Substitutions in a nanobody against protease synthase and sporulation negative regulatory protein PAI 1

Target, PAI 1: MSAPLSIGYDRHNRYRNFNRNRLPSLTRSWLQDQIMSFTIRPVNPEDCETILSLIRELAVYEKMLDEVVATPEMIRESLFGDRPDAECLLAEVDGDCVGFALYFFNYSTFLGRQGLYLEDLFVQPEFRKQGIGKALFKKVAEVAVERNCGRMEWSVLDWNEPSIEFYKSMGAEAMEEWTVYRLTGERLKSINKIDSV

Starting nanobody, numbered sequentially rather than by an antibody scheme: QVQLVESGGGLVQAGGSLRLSCTASGYSLAIDAMAWYRQAPGKERELVAAIVGARLIDYADSVKGRFTISRDNTKNTVSLQMDSLKPEDTAVYYCNAEIDSILTDDEESFWGQGTQVTVSS

A model of the two together, with the target as the first chain:
Amino acid sequence: MSAPLSIGYDRHNRYRNFNRNRLPSLTRSWLQDQIMSFTIRPVNPEDCETILSLIRELAVYEKMLDEVVATPEMIRESLFGDRPDAECLLAEVDGDCVGFALYFFNYSTFLGRQGLYLEDLFVQPEFRKQGIGKALFKKVAEVAVERNCGRMEWSVLDWNEPSIEFYKSMGAEAMEEWTVYRLTGERLKSINKIDSV
Amino acid sequence: QVQLVESGGGLVQAGGSLRLSCTASGYSLAIDAMAWYRQAPGKERELVAAIVGARLIDYADSVKGRFTISRDNTKNTVSLQMDSLKPEDTAVYYCNAEIDSILTDDEESFWGQGTQVTVSS
């Protein structure tokens, strides 16, 4: 009486879990009948409101929308001012921006060269599983190579095993002996007022 | 540990209405996709309605125009408004949640315990 459900077709994700009772990915089931092309481009000054909109979508995804204080004017100065703080790539589908990657450059003293730090990588849930996130990541790596960077670095949440597996498959290594320390807010602003021991 | 809790099922006369609700807990981020499935006795579980992100909505042909799926953008809650109910809509309705990878084709899928909907003629 039951008919099998076999809409999924991504062989890298499906070969271990395929059976007649397995239901396909909701995202893949809806998008598989459409040929979706996308492009990746650098941002320009006309994109400031679009960038902010995607930042707000990322913040909703992370349940931190109330913490977004950025304005289009802040984004314009930080990305397009005399001394930009970061660079950004947009992914587009049919003229709509559906994801972004934001990165900046740091320095490696032992290499005597800059590095690239990937700060944000986001794709709207509606456009996942189309290769857009992978393409954004690879394009950022291409920027690092073109800029003669000695390394490319980022952070990943410890529980995000699919992303960790992807990074390892690309040859990235976890820097397990290093811990990030962060000093913020009033403690940072008042550091010169704290008595030393 | 994502956990899904359905509510709103019950007994209703043909032509009536019910509203199902499902809330996911145990996940600090927004769930990427949520859906309702149903399974009638002796039949395979089938998709009824789904919403991916904020904007991508789909319905089974048999419920188009009668059922409306919606979700809360700031919560992991999905609802199904079921109008003009028919005896053929009688089934256990299951909430489903999917968390997709940004970088790969991997996903995790989570299911509720189900809620019975019975439509009498």

All structures and binding effects described here are computed predictions, and none has been measured.

What does D106R do in the nanobody's CDR3? The variant scores about level with the starting design, which remains the running best. D106 lies against target P162, near the like charge of E165. Arginine keeps the proline contact and forms a salt bridge with E165, but binder D105 loses a backbone hydrogen bond to target K129, possibly cancelling the gain.

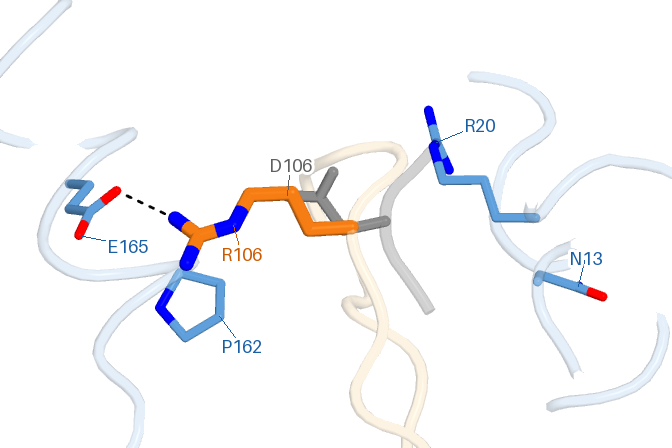
D106R near target P162 and E165, with the old side chain gray, the new one orange and target residues blue. Each close-up shows one of several predicted models, with close polar atoms joined by dashes; only those that persist from model to model count as bonds in the text.

How do L29Y in CDR1 and L103Y in CDR3 fare together? The calculation strongly disfavors them. L29 rests on target Y61, E62 and W159, while L103 nestles among target L121, S163, F166 and Y167. The variant has no reliable placement. Tyrosine may be too bulky or polar for the largely hydrophobic site around L103, though either substitution could be responsible.

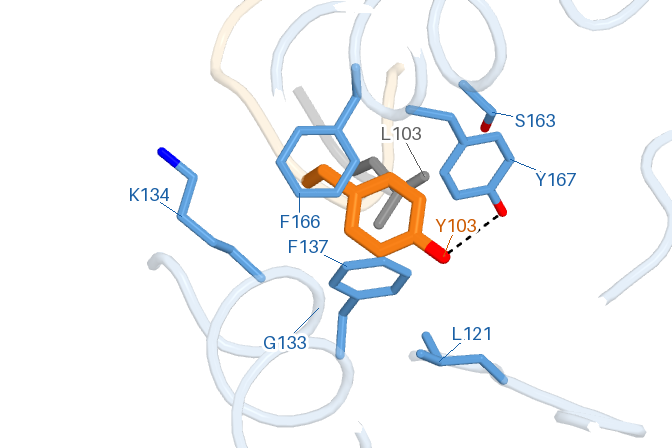
L103Y with target L121, F137, S163, F166 and Y167.

What happens with Y27F and L29F, both in CDR1? The predicted effect is negligible, and neither is kept. Residue 27 retains its backbone hydrogen bond to target K63 but leaves W159. F29 touches W159 while giving up leucine's contacts with target Y61 and E62. These particular side-chain contacts appear to matter little.

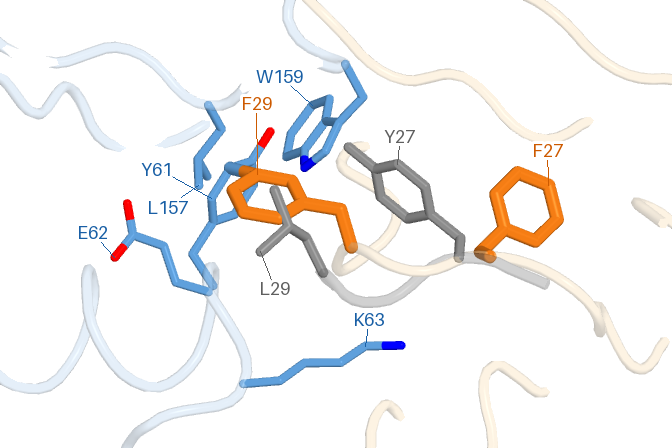
Y27F and L29F with target Y61, E62, K63 and W159.

What follows from D32I with A33L in CDR1? The pair is predicted to destabilize the complex severely. D32 lies against target P125 and forms a salt bridge with R128, and A33 meets target L26. Isoleucine cannot supply that charge, and leucine may crowd its neighbors. With the variant's pose uncertain, both explanations are inferences.

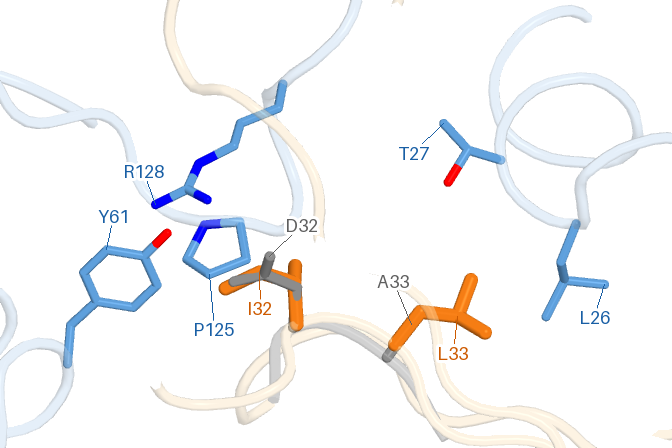
D32I and A33L with target L26, P125 and R128.

How does CDR3 respond to D106Y and E107D? This variant scores far below the running best. Besides changing the residue beside target P162, it shortens E107, which touches target S25 and forms salt bridges with R28 and K129. Aspartate might not reach those partners, but no dependable pose emerges, and the tyrosine could also be at fault.

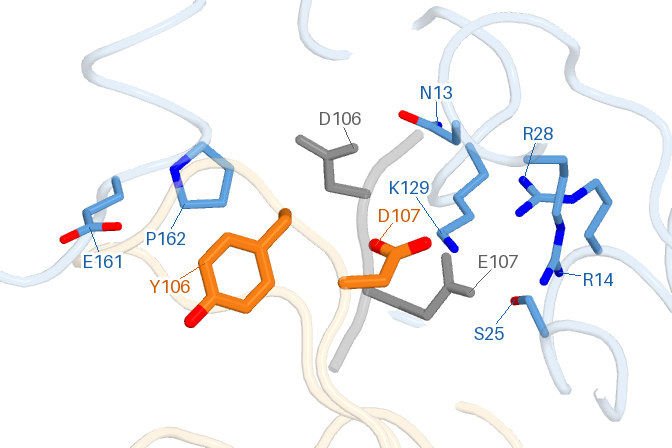
D106Y and E107D laid onto the earlier design's pose, with target S25, R28, K129 and P162.

What if Y27F is paired with D32S in CDR1? The combination is expected to hurt, and its binding geometry is unresolved. Y27F was tolerated alongside L29F, so suspicion falls on serine, which cannot replace the salt bridge to target R128. Both variants lacking D32 lose ground, although neither changes it alone.

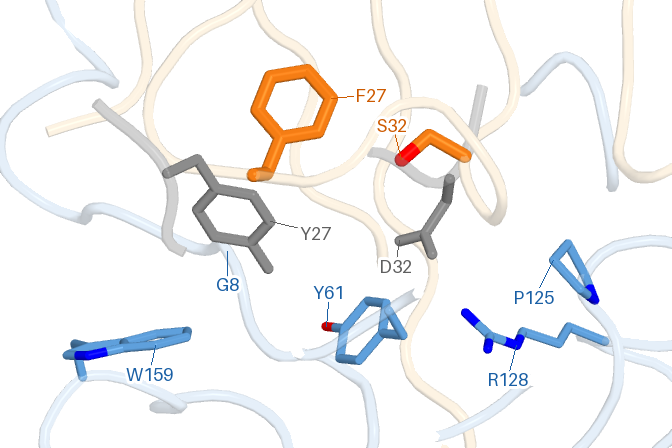
Y27F and D32S with target P125, R128 and W159.

Where do S101M and L103G in CDR3 leave the design? They are heavily disfavored by the calculation, which finds no convincing placement. S101 only skims target R128, P162 and S163, and methionine may not fit there. Glycine removes the side chain lodged among target L121, F166 and Y167, presumably leaving a hydrophobic cavity.

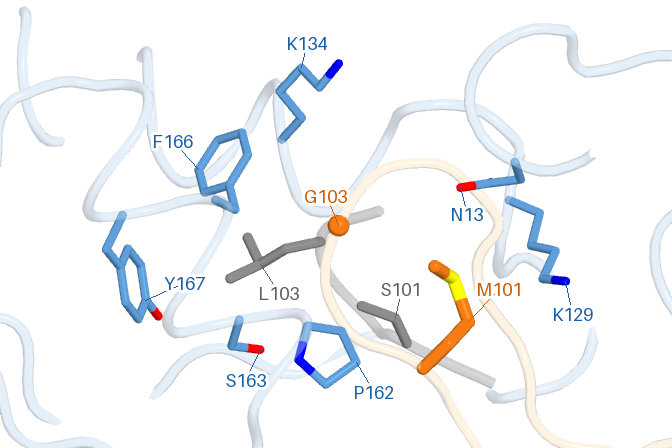
S101M and L103G laid onto the earlier design's pose, with target P162, S163, F166 and Y167.

What does L29G do by itself in CDR1? It scores about the same and is not adopted. Leucine's packing against target Y61, E62 and W159 dwindles to glancing contact. The side chain seems dispensable, showing that a residue can touch the target without contributing much.

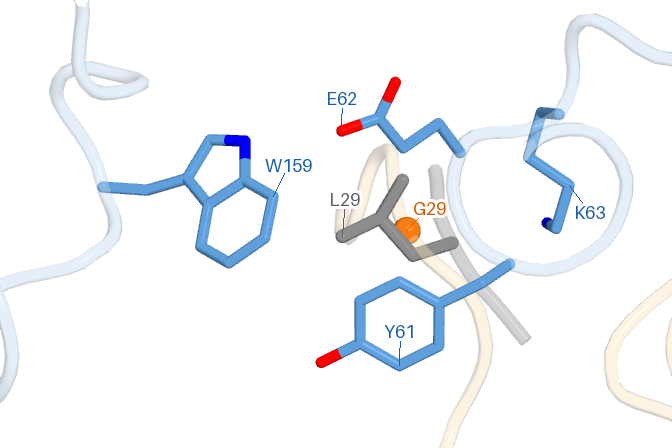
L29G with target Y61, E62, K63 and W159.

How does the neighboring substitution A30P fare? It is expected to hurt a great deal. A30 lies against target Y61, and their backbones share a hydrogen bond. Proline lacks an amide hydrogen and restricts the backbone, so it plausibly disrupts this pairing, though the variant's own pose is too uncertain to confirm that.

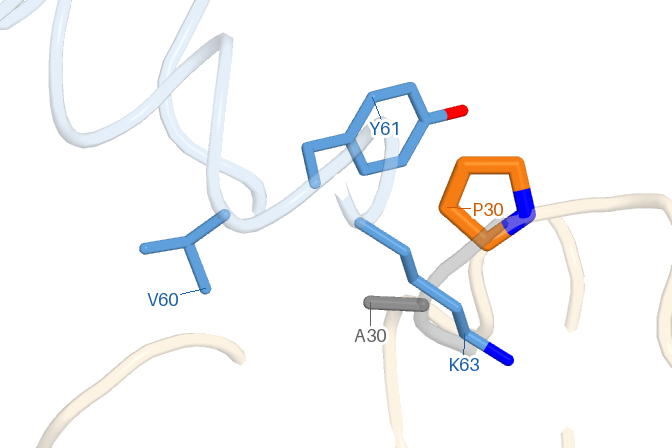
A30P laid onto the earlier design's pose, with target V60, Y61 and K63.

What comes of M34Y in CDR1 with G53N in CDR2? The result falls far below the running best in the calculation, with no trustworthy pose. M34 merely brushes target L26, and G53 brushes P125 and E126, so lost contacts explain little. Residue 34 usually points into a nanobody's core, where tyrosine could be disruptive, and asparagine may distort the CDR2 turn.

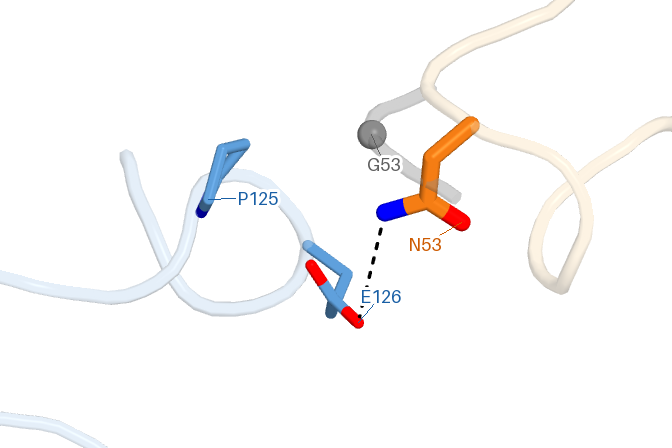
G53N with target P125 and E126.

What is the effect of S28T in CDR1 with T104G in CDR3? A large destabilization is predicted, and the nanobody's position becomes unclear. S28 only grazes target E62 and K63, whereas T104 rests on target F166. Glycine removes that packing and may loosen the loop carrying L103, but the added branch at 28 cannot be ruled out.

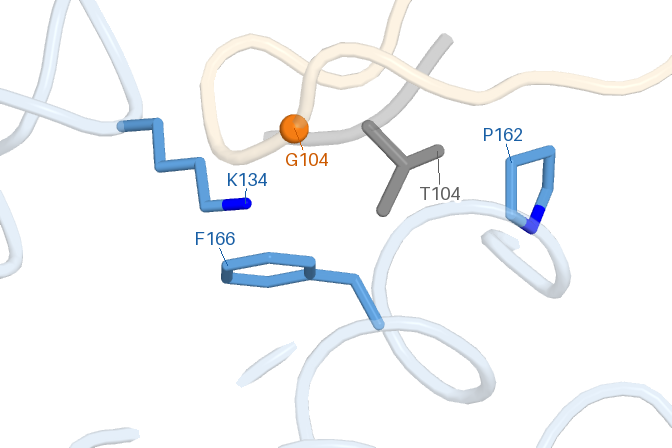
T104G with target K134, P162 and F166.

How do A50I and I51Y in CDR2 compare? They score well below the running best. A50 has faint contact with target L26 and W30, and I51 has no consistent target partner. The variant yields no credible pose, and the old contacts do not explain why. The larger side chains may crowd the interface or the nanobody's own fold.

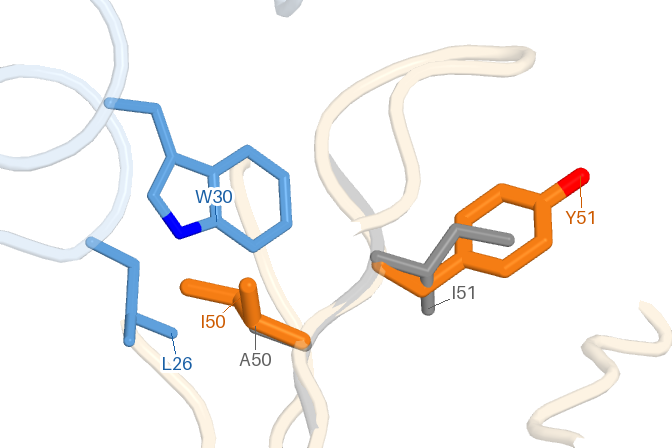
A50I and I51Y laid onto the earlier design's pose, with target L26 and W30.

What does I102V change in CDR3? The calculation is essentially indifferent, so the starting design stays the running best. Valine preserves isoleucine's contacts with target V123 and R128, suggesting that either branched hydrophobic residue suffices. A new salt bridge between binder D105 and target R28 brings no evident net benefit.

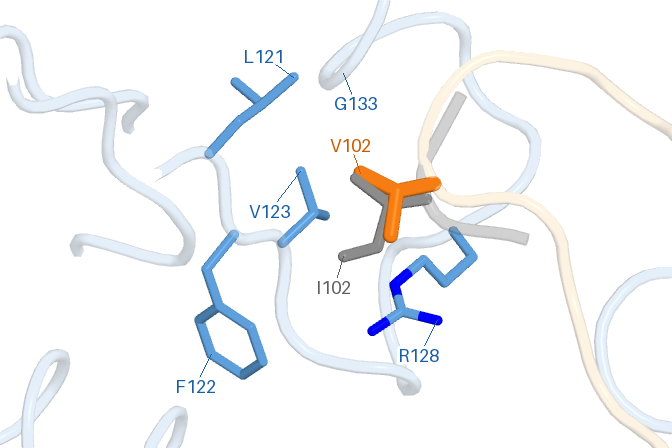
I102V with target L121, V123 and R128.

What happens with D58K at the end of CDR2? It is favored by the calculation and becomes the running best. Both residues touch target W30, but lysine offers a longer aliphatic stem and a positive charge, which may suit an aromatic ring better than a carboxylate does. Binder L56 also gains contact with target E126, but that appeared in the neutral variants too and is a weak explanation.

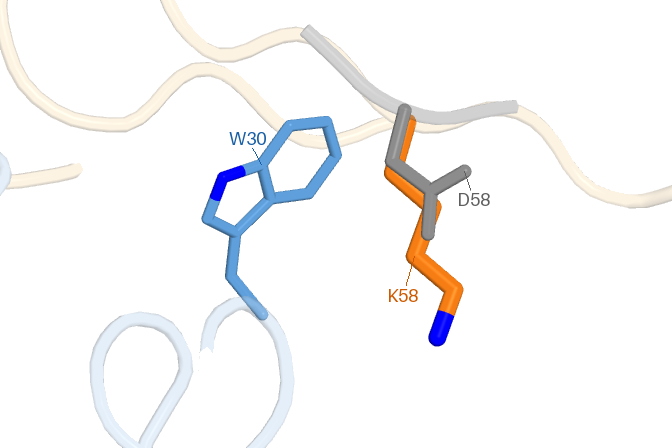
D58K beside target W30.

With K58 in place, what does G53N do alone? It is predicted to destabilize the complex and is dropped. Asparagine forms a hydrogen bond with target E126, but the nanobody shifts. Binder A54 loses its backbone hydrogen bond to E126, V52 leaves target L26, and L56 moves from target W30 to L31 and Q32. Glycine apparently permits a fit worth more than the added bond.

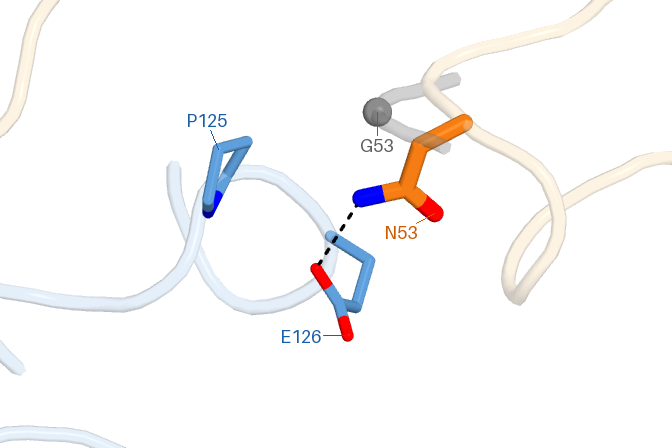
G53N with target P125 and E126.

How do A30V in CDR1 and D100L in CDR3 fare? The variant scores above the running best and replaces it. V30 preserves the backbone pairing with target Y61 and adds contact with K63. L100 gives up aspartate's hydrogen bond to target T27, instead lying against T27, P125 and R128 and making a backbone hydrogen bond to R128. Target L26 trades binder A33 and A35 for A50, and its backbone gains a hydrogen bond with framework Y37. Closer nonpolar packing may explain the gain, but neither substitution can claim it alone.

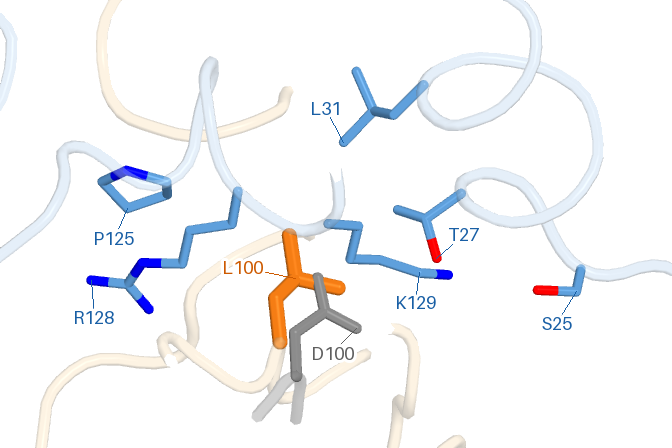
D100L with target T27, P125, R128 and K129.

On this background, what do L29G and I31P do in CDR1? They are predicted to stabilize the complex, and both are carried forward. Residue 29 loses its packing against target E62 and W159, while P31, like isoleucine, only grazes target Y61. Binder E107 gains packing against target K129, but the contacts hardly account for the improvement. Proline might hold the loop in a useful shape. L29G alone was neutral earlier, yet the background has changed and I31P is never tested separately.

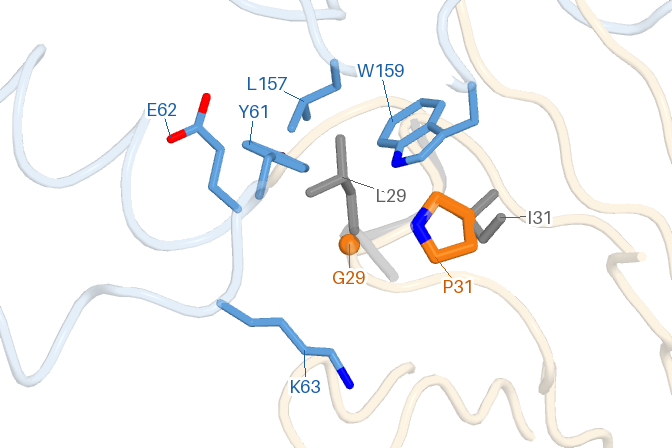
L29G and I31P with target Y61, E62, K63 and W159.

The overall best design carries L29G, A30V, I31P, D58K and D100L. It scores far above the start, with a confidently predicted interface.

Final nanobody: QVQLVESGGGLVQAGGSLRLSCTASGYSGVPDAMAWYRQAPGKERELVAAIVGARLIKYADSVKGRFTISRDNTKNTVSLQMDSLKPEDTAVYYCNAEILSILTDDEESFWGQGTQVTVSS

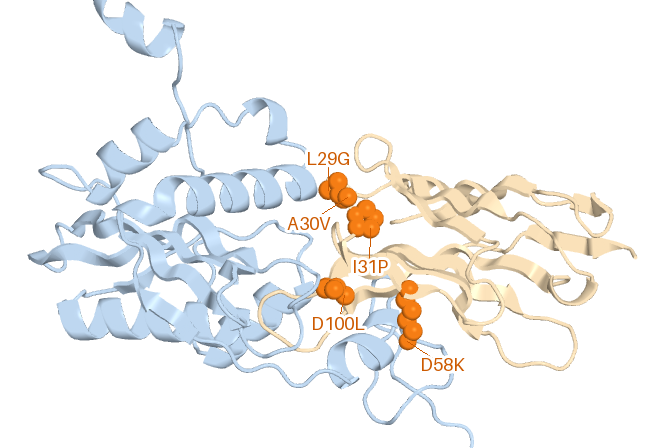
The final complex, with the target pale blue, the nanobody pale orange and side chains differing from the start as orange spheres.

For this target, the predictions favor hydrophobic anchors in CDR3: leucine at 103 among target L121, F137, F166 and Y167, isoleucine or valine at 102 against V123, and leucine at 100 against T27 and R128. T104 adds contact with target F166. Acidic partners appear to suit the target's basic residues, with binder D32 facing R128 and E107 facing R28 and K129, though neither is tested alone.

In CDR1, the predictions favor valine or alanine at 30, preserving the backbone bond to target Y61, and accept glycine at 29 with proline at 31. In CDR2, they favor lysine at 58 beside target W30 and glycine at 53, next to the A54 and R55 bonds to target E126. They argue against proline at 30 and asparagine at 53. Less certainly, because the evidence comes from pairs, they warn against neutralizing D32, shortening E107, putting tyrosine at 103 or glycine at 103 or 104, and enlarging residues 33, 34, 50 or 51.